Designing a nanobody against N(4)-acetylcytidine amidohydrolase

The target is N(4)-acetylcytidine amidohydrolase from Gammaproteobacteria: MDKITFFTRMERQILSGKKTATIRNKSESHYFAGQIVEAFTLEDSRKICQLEILGIESVEFEQLSRVHAKAENLPFVFMLKWILRKIYPTENSLYFIRFRVVEN

The starting nanobody, numbered sequentially along its chain, is: EVQLVESGGGLVQPGGSLTLSCAASGSLISDYKMAWYRQAPGKKRELVAGITQDGRTVYMDSVKGRFTISRDNAKNSVYLQMNSLRAEDTAVYYCAARDQEPGYPDEFYWGQGTLVTVSS

Predicted structure:
Amino acid sequence: MDKITFFTRMERQILSGKKTATIRNKSESHYFAGQIVEAFTLEDSRKICQLEILGIESVEFEQLSRVHAKAENLPFVFMLKWILRKIYPTENSLYFIRFRVVEN
Amino acid sequence: EVQLVESGGGLVQPGGSLTLSCAASGSLISDYKMAWYRQAPGKKRELVAGITQDGRTVYMDSVKGRFTISRDNAKNSVYLQMNSLRAEDTAVYYCAARDQEPGYPDEFYWGQGTLVTVSS
Repeated sequence: MDKITFFTRMERQILSGKKTATIRNKSESHYFAGQIVEAFTLEDSRKICQLEILGIESVEFEQLSRVHAKAENLPFVFMLKWILRKIYPTENSLYFIRFRVVEN
Repeated sequence: EVQLVESGGGLVQPGGSLTLSCAASGSLISDYKMAWYRQAPGKKRELVAGITQDGRTVYMDSVKGRFTISRDNAKNSVYLQMNSLRAEDTAVYYCAARDQEPGYPDEFYWGQGTLVTVSS
């Protein structure tokens, strides 16, 4: 089963359904719609939950919008862009990966 | 745009094997992620196996070790080798292609499907 990692501070947002997507670069763009993955914390590799990948779409940095910010549980697009530039300083071609928590 | 045609489905006994083929035309599959999905009566269409442009594979847990996805870019084709078939594998199997160009919806290019029936 494939894995996906998140910072520990994202765990509550994911489990509550407030964060329903993650934006990654090409190296983490291998997921498929319908795939079940295990989500882990990055810092200590602790299992959070299972996620179902709902879809993956290419997105250019300049095309990020309120849809993307809301799915990332951020109130403003500029906040999303600031965070993404800290992670991906020069990359413009990104991937919007939508997911839901698998219940049970 | 790419057009996909599946073949190789049929009736097979439990424990048997089948090879599904997906022939593509209209575009080179080298630019696409390719996948096999299946849909049994009354169930959602589900991912069976996927293969990226660079050959990385993913499998649903219930088929891991029994099924193998492969691609042959020179023949513009994708294959699903299905071994140790079980009754639960009975479904219509669909080949799918996905590009990741900005601005396109989550829709895939789909084939028409090929029926696999596993029964004693």

All structures and binding outcomes here are computed predictions, not measurements.

Step 1 makes G50V and I51S in the binder's CDR2, and the variant ranks worse than the starting design. Gly50 and Ile51 only graze the target's Phe32, yet after the change the binder cannot be placed reliably. Valine may need room that glycine leaves free, or serine may weaken the hydrophobic support of the loop. The starting design remains the current lead.

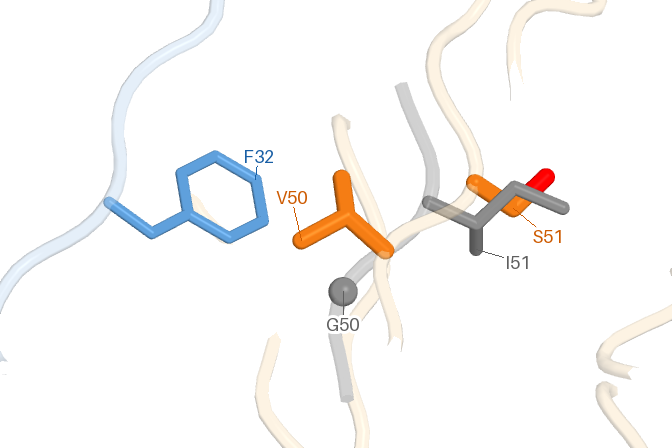
G50V and I51S near target Phe32, with old side chains in gray, new ones in orange and target residues in blue. Each close-up shows one of several predicted models, with close polar atoms joined by dashes; some don't hold up in repeat predictions, and the text doesn't count them.

Step 2 tries G50R and I51M at the same positions, and the predicted effect is negative. The light contacts with target Phe32 again give way to an uncertain binding mode. Methionine keeps position 51 hydrophobic, so suspicion falls more on the long, charged arginine, although neither mutation is tested alone.

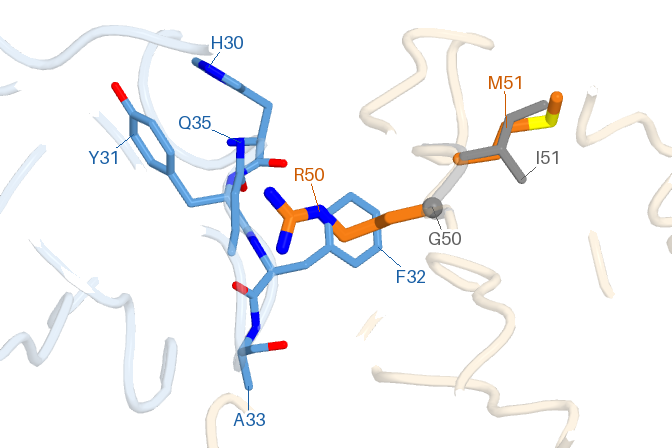
G50R and I51M overlaid on the earlier pose, near target His30 to Ala33 and Gln35.

Step 3 combines I51P in CDR2 with E101Q and Y104M in CDR3, and it underperforms in silico. The original residues brush the target's Phe32, Ser58 and Glu57, respectively, and the variant has no dependable pose. Such faint contacts explain little. Proline restricts the backbone and lacks an amide hydrogen, so it may distort CDR2.

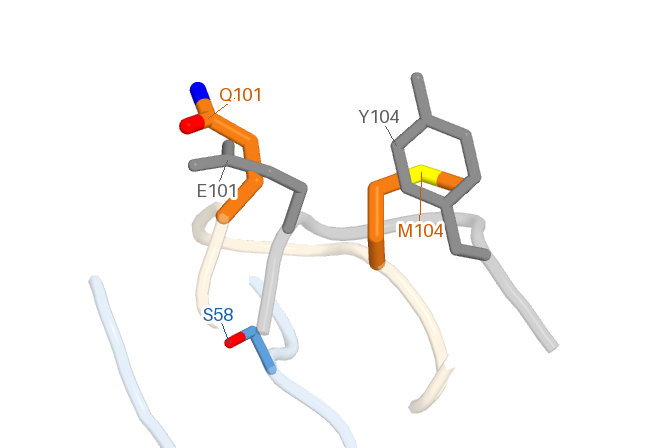
E101Q and Y104M overlaid on the earlier pose, near target Ser58.

Step 4 introduces D54E in CDR2 with D99L and D106T in CDR3. The variant ranks better and becomes the current lead. Binder positions 54 and 99 make no lasting target contact before or after. Asp106 lightly touches the target's Ile56 and Glu57, while Thr106 has no steady partner in this model. The contacts do not explain the gain, but removing two negative charges, one beside Glu57, may ease repulsion.

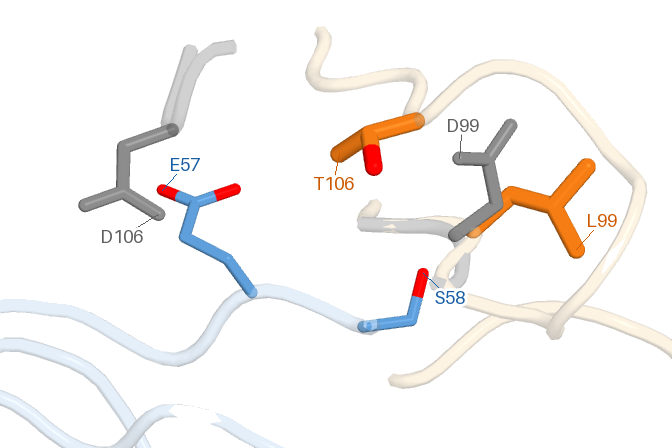
D106T and D99L near target Glu57 and Ser58, with the old binder overlaid on the new pose.

Step 5 pairs K33Q in CDR1 with V58G in CDR2, and the predicted effect is strongly negative. In the current lead, Lys33 hydrogen-bonds to the backbone of target Ser29 and lies against Phe32, while the binder's Val58 rests on target Phe32 and Gln35. No convincing complex emerges for the variant. Glutamine is shorter than lysine and uncharged, and glycine has no side chain to pack, so both may loosen the enclosure of the aromatic ring.

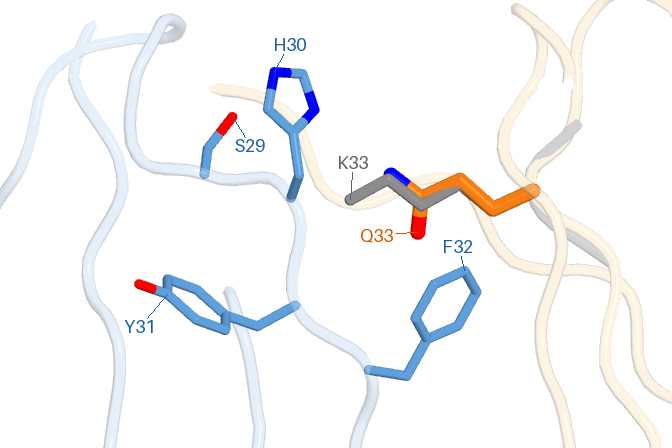
K33Q overlaid on the earlier pose, near target Ser29 to Phe32.

Step 6 makes the single CDR3 mutation Y104K, which is predicted to stabilize the complex and is carried forward. Tyr104 has no steady target contact, and Lys104 only skims target Ser58. New hydrogen bonds appear elsewhere, from binder Arg98 to the backbone of target Tyr31 and from binder Thr106 to target Glu57. The benefit belongs to this mutation but is probably indirect: the loop may settle differently, and a positive charge may suit the acidic stretch around Glu57.

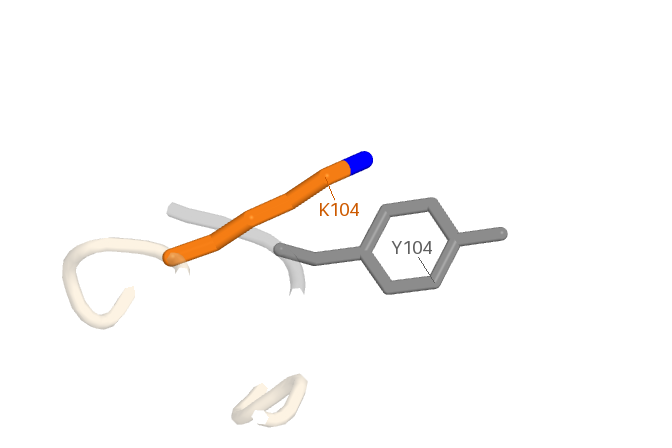
Y104K, with no target residue close enough to be drawn.

Step 7 adds R98F and E107K in CDR3. The variant ranks far better and takes over as the current lead. Position 98 trades its hydrogen bond to the backbone of target Tyr31 for a glancing contact with Phe32, and position 107 has no steady partner either way. The binder's Thr52 gains packing against target His30, and its Thr106 gains a hydrogen bond to the backbone of target Ile56, although its Gln100 stops packing on that residue. An aromatic neighbor for Phe32, a better seated CDR3 and the charge reversal could each contribute, and their shares cannot be separated.

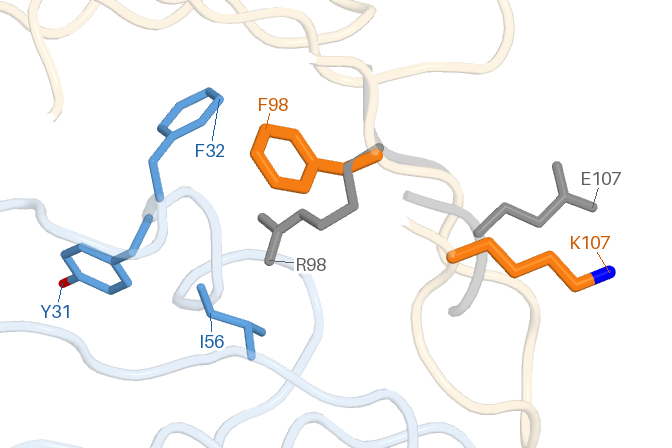
R98F and E107K with target Tyr31, Phe32 and Ile56.

Step 8 tests K33S with the CDR3 mutation P102S, and the pair is predicted to destabilize the complex. By now, binder Lys33 hydrogen-bonds to the backbones of both target Ser29 and Tyr31. Ser33 still contacts target Phe32 but loses these bonds, presumably because it is too short. Where Pro102 grazes target Ser58 and Glu60, Ser102 forms a hydrogen bond to Glu60, and binder Phe98 also closes onto Phe32. These gains apparently fail to repay the loss of lysine's bonds or proline's rigidity.

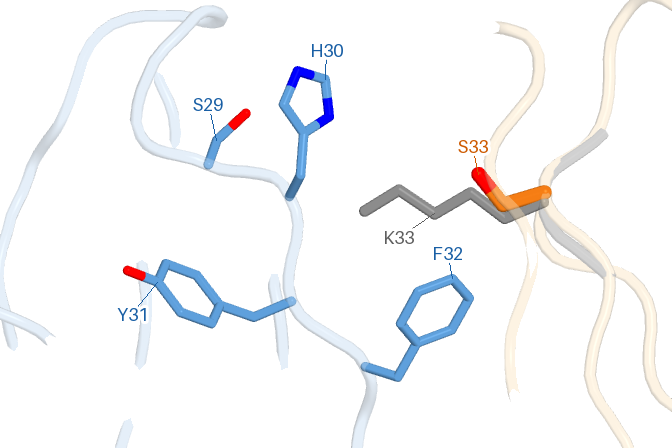
K33S with target Ser29, His30, Tyr31 and Phe32.

Step 9 brings together K33I, T52N and P102Y, and the result ranks far worse. With no trustworthy pose, only the old contacts offer clues. Isoleucine cannot replace the hydrogen bonds from binder Lys33 to the target backbone. Asparagine may fit less snugly than Thr52 against target His30 and Phe32, and a bulky tyrosine may crowd the strand carrying target Ser58 and Glu60.

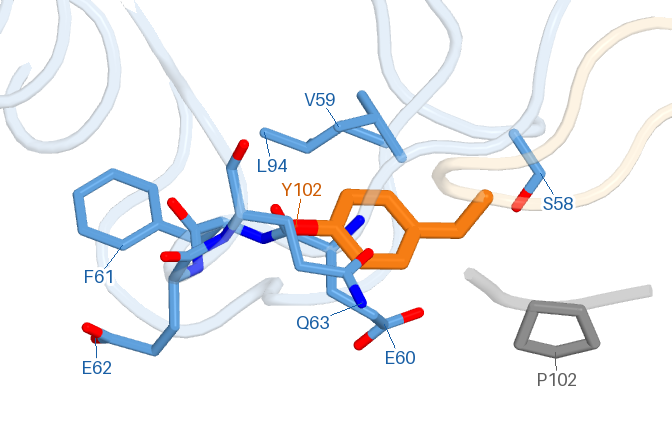
P102Y overlaid on the earlier pose, near target Ser58 to Gln63 and Leu94.

Step 10 makes K33E, R56E and F98L, and it underperforms badly in silico. In the current lead, Arg56 of CDR2 forms a salt bridge with target Asp2 and leans on His30, while binder Lys33 donates hydrogen bonds to the target backbone. Glutamate can supply neither polar interaction and may be repelled at both sites. Leucine also removes the aromatic ring beside target Phe32. The variant finds no well-defined position on the target.

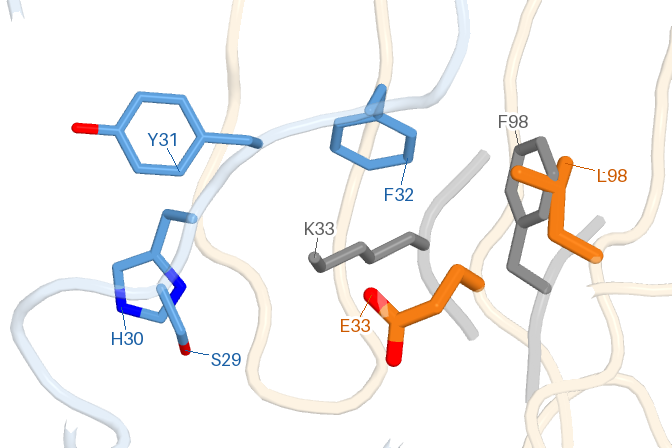
K33E and F98L with target Ser29 to Phe32.

Step 11 changes CDR3 with G103N and T106L, and the predicted effect is strongly negative. The backbone of Gly103 hydrogen-bonds to target Ser58, whereas Asn103 bonds to the backbone of target Glu60 and packs against Glu60 and Gln63. Thr106 hydrogen-bonds to the backbone of target Ile56 and holds Glu57 through both its own backbone and its side chain, whereas Leu106 merely brushes Ile56. The new contacts seem a poor exchange for this polar network, part of which needs the threonine hydroxyl.

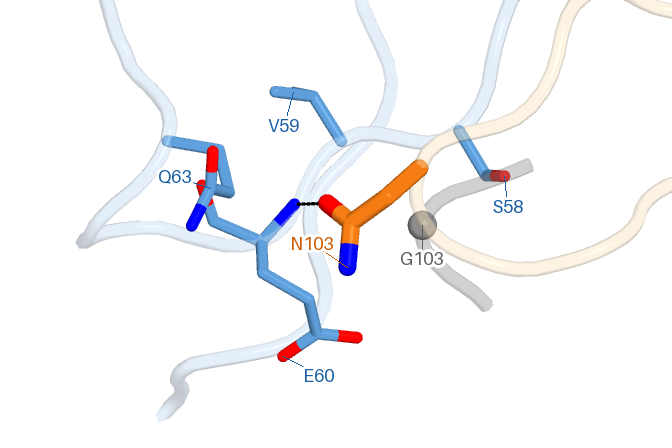
G103N with target Ser58, Val59, Glu60 and Gln63.

Step 12 applies K33F, G50D and T106N, which are predicted to destabilize the complex severely. The variant cannot be positioned with confidence, and each mutation offers a possible reason. Phenylalanine lacks lysine's donor group for target Ser29 and Tyr31, and aspartate puts a charge beside the target's Phe32 ring. Asparagine is polar, but its geometry may not reproduce threonine's bonds to target Ile56 and Glu57.

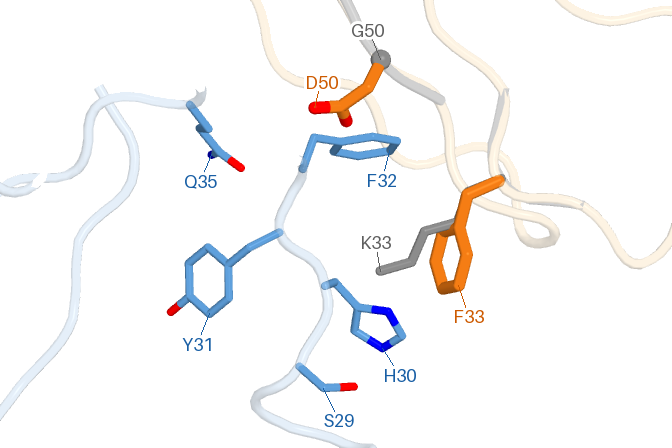
K33F and G50D overlaid on the earlier pose, near target Ser29 to Phe32 and Gln35.

Step 13 combines V58P in CDR2 with Q100L and F108A in CDR3. It outperforms the current lead in silico and replaces it. Pro58 sits against target Phe32 and Gln35, as valine does. Gln100 hydrogen-bonds to the backbone of target Ile56, while Leu100 packs against Ile56 and Tyr95, a plausible match of a nonpolar side chain to a hydrophobic patch. Binder Phe98 also gains packing on target Phe32. Position 108 has no steady target contact in either form.

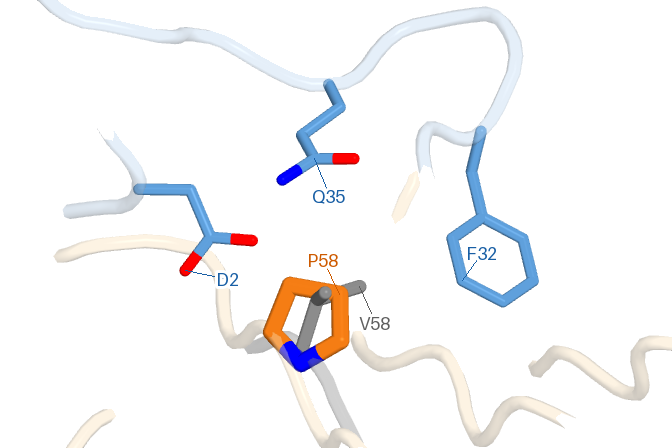
V58P with target Asp2, Phe32 and Gln35.

Step 14 installs K33Y, G50W and T106W, and the variant ranks far worse. No reliable binding mode remains. Tyrosine replaces a lysine that bonds to target Ser29 and Tyr31 and lies along His30 and Phe32. One tryptophan replaces the threonine bonded to target Ile56 and Glu57, and the other goes where even glycine touches Phe32. Crowding and lost hydrogen bonds probably outweigh any added hydrophobic surface.

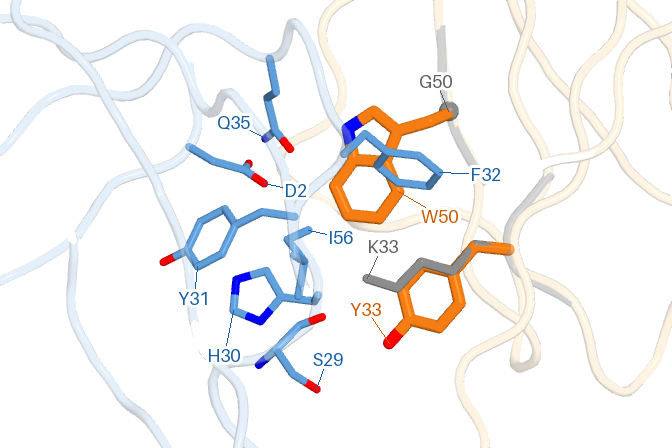
K33Y and G50W overlaid on the earlier pose, near target residues including Ser29 to Phe32 and Gln35.

Step 15 makes G50M, R56N and L100N, with a large negative predicted effect. The variant's placement is uncertain, but methionine may overfill the space beside target Phe32. Asparagine is probably too short to copy binder Arg56, which here hydrogen-bonds to and packs against target His30. It may also be too polar to stand in for Leu100 on target Ile56 and Tyr95.

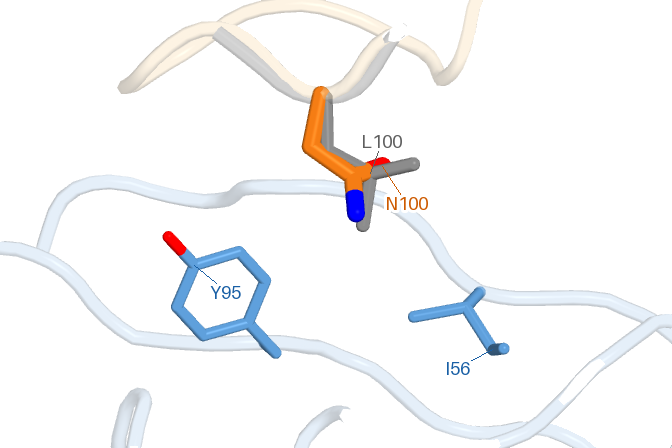
L100N overlaid on the earlier pose, near target Ile56 and Tyr95.

Step 16 is the reversion P58V, which ranks about the same, so the current lead keeps proline. Both residues pack against target Phe32 and Gln35. With valine, binder Lys44 and Glu54 form salt bridges to target Glu52 and Lys26, respectively, and binder Asp61 bonds to the backbone of target Met1. Meanwhile, binder Phe98 loses its packing on Phe32, and binder Glu101 and Gly103 lose their backbone bonds to target Ser58. The tie suggests that the gain in step 13 comes from Q100L, F108A or both.

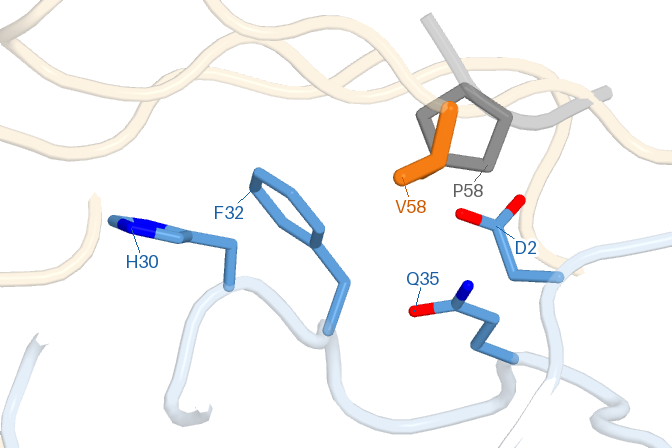
P58V with target Asp2, His30, Phe32 and Gln35.

The best design overall is the one from step 13, carrying D54E, V58P, R98F, D99L, Q100L, Y104K, D106T, E107K and F108A. It ranks far better than the start, and its interface is predicted with confidence. Its sequence is: EVQLVESGGGLVQPGGSLTLSCAASGSLISDYKMAWYRQAPGKKRELVAGITQEGRTPYMDSVKGRFTISRDNAKNSVYLQMNSLRAEDTAVYYCAAFLLEPGKPTKAYWGQGTLVTVSS

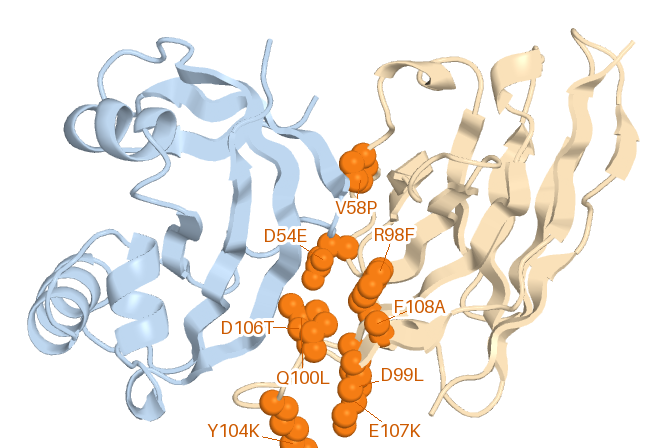
The final complex, with the target in pale blue, the binder in pale orange and side chains that differ from the start as orange spheres.

The predictions favor a binder that surrounds the target's Phe32 and hydrogen-bonds to the loop carrying it. The binder's Lys33, Ala35, Leu47, Thr52, Pro58 and Phe98 enclose that ring, with valine serving about as well at position 58. Position 33 appears to need a long, positive donor to reach the backbone of target Ser29 and Tyr31. Binder Arg56 supplies another long donor against target His30, and the framework's Tyr37 bonds to the backbone of target Ala33.

They also favor a CDR3 that follows the target strand from Ile56 to Ser58. The binder's small, hydroxyl-bearing Thr106 bonds to Ile56 and Glu57, the backbones of its Glu101 and Gly103 bond to Ser58, and its hydrophobic Leu100 covers target Ile56 and Tyr95. Lysine is preferred to tyrosine at binder position 104, and a less acidic CDR3 accompanies several of the gains.

The predictions argue against adding a side chain at binder Gly50, replacing Lys33 or Arg56, and exchanging Thr106 for a larger residue. Every variant with such a change ranks worse, although each also carries other mutations, so these cautions rest on a repeated pattern and not on isolated tests.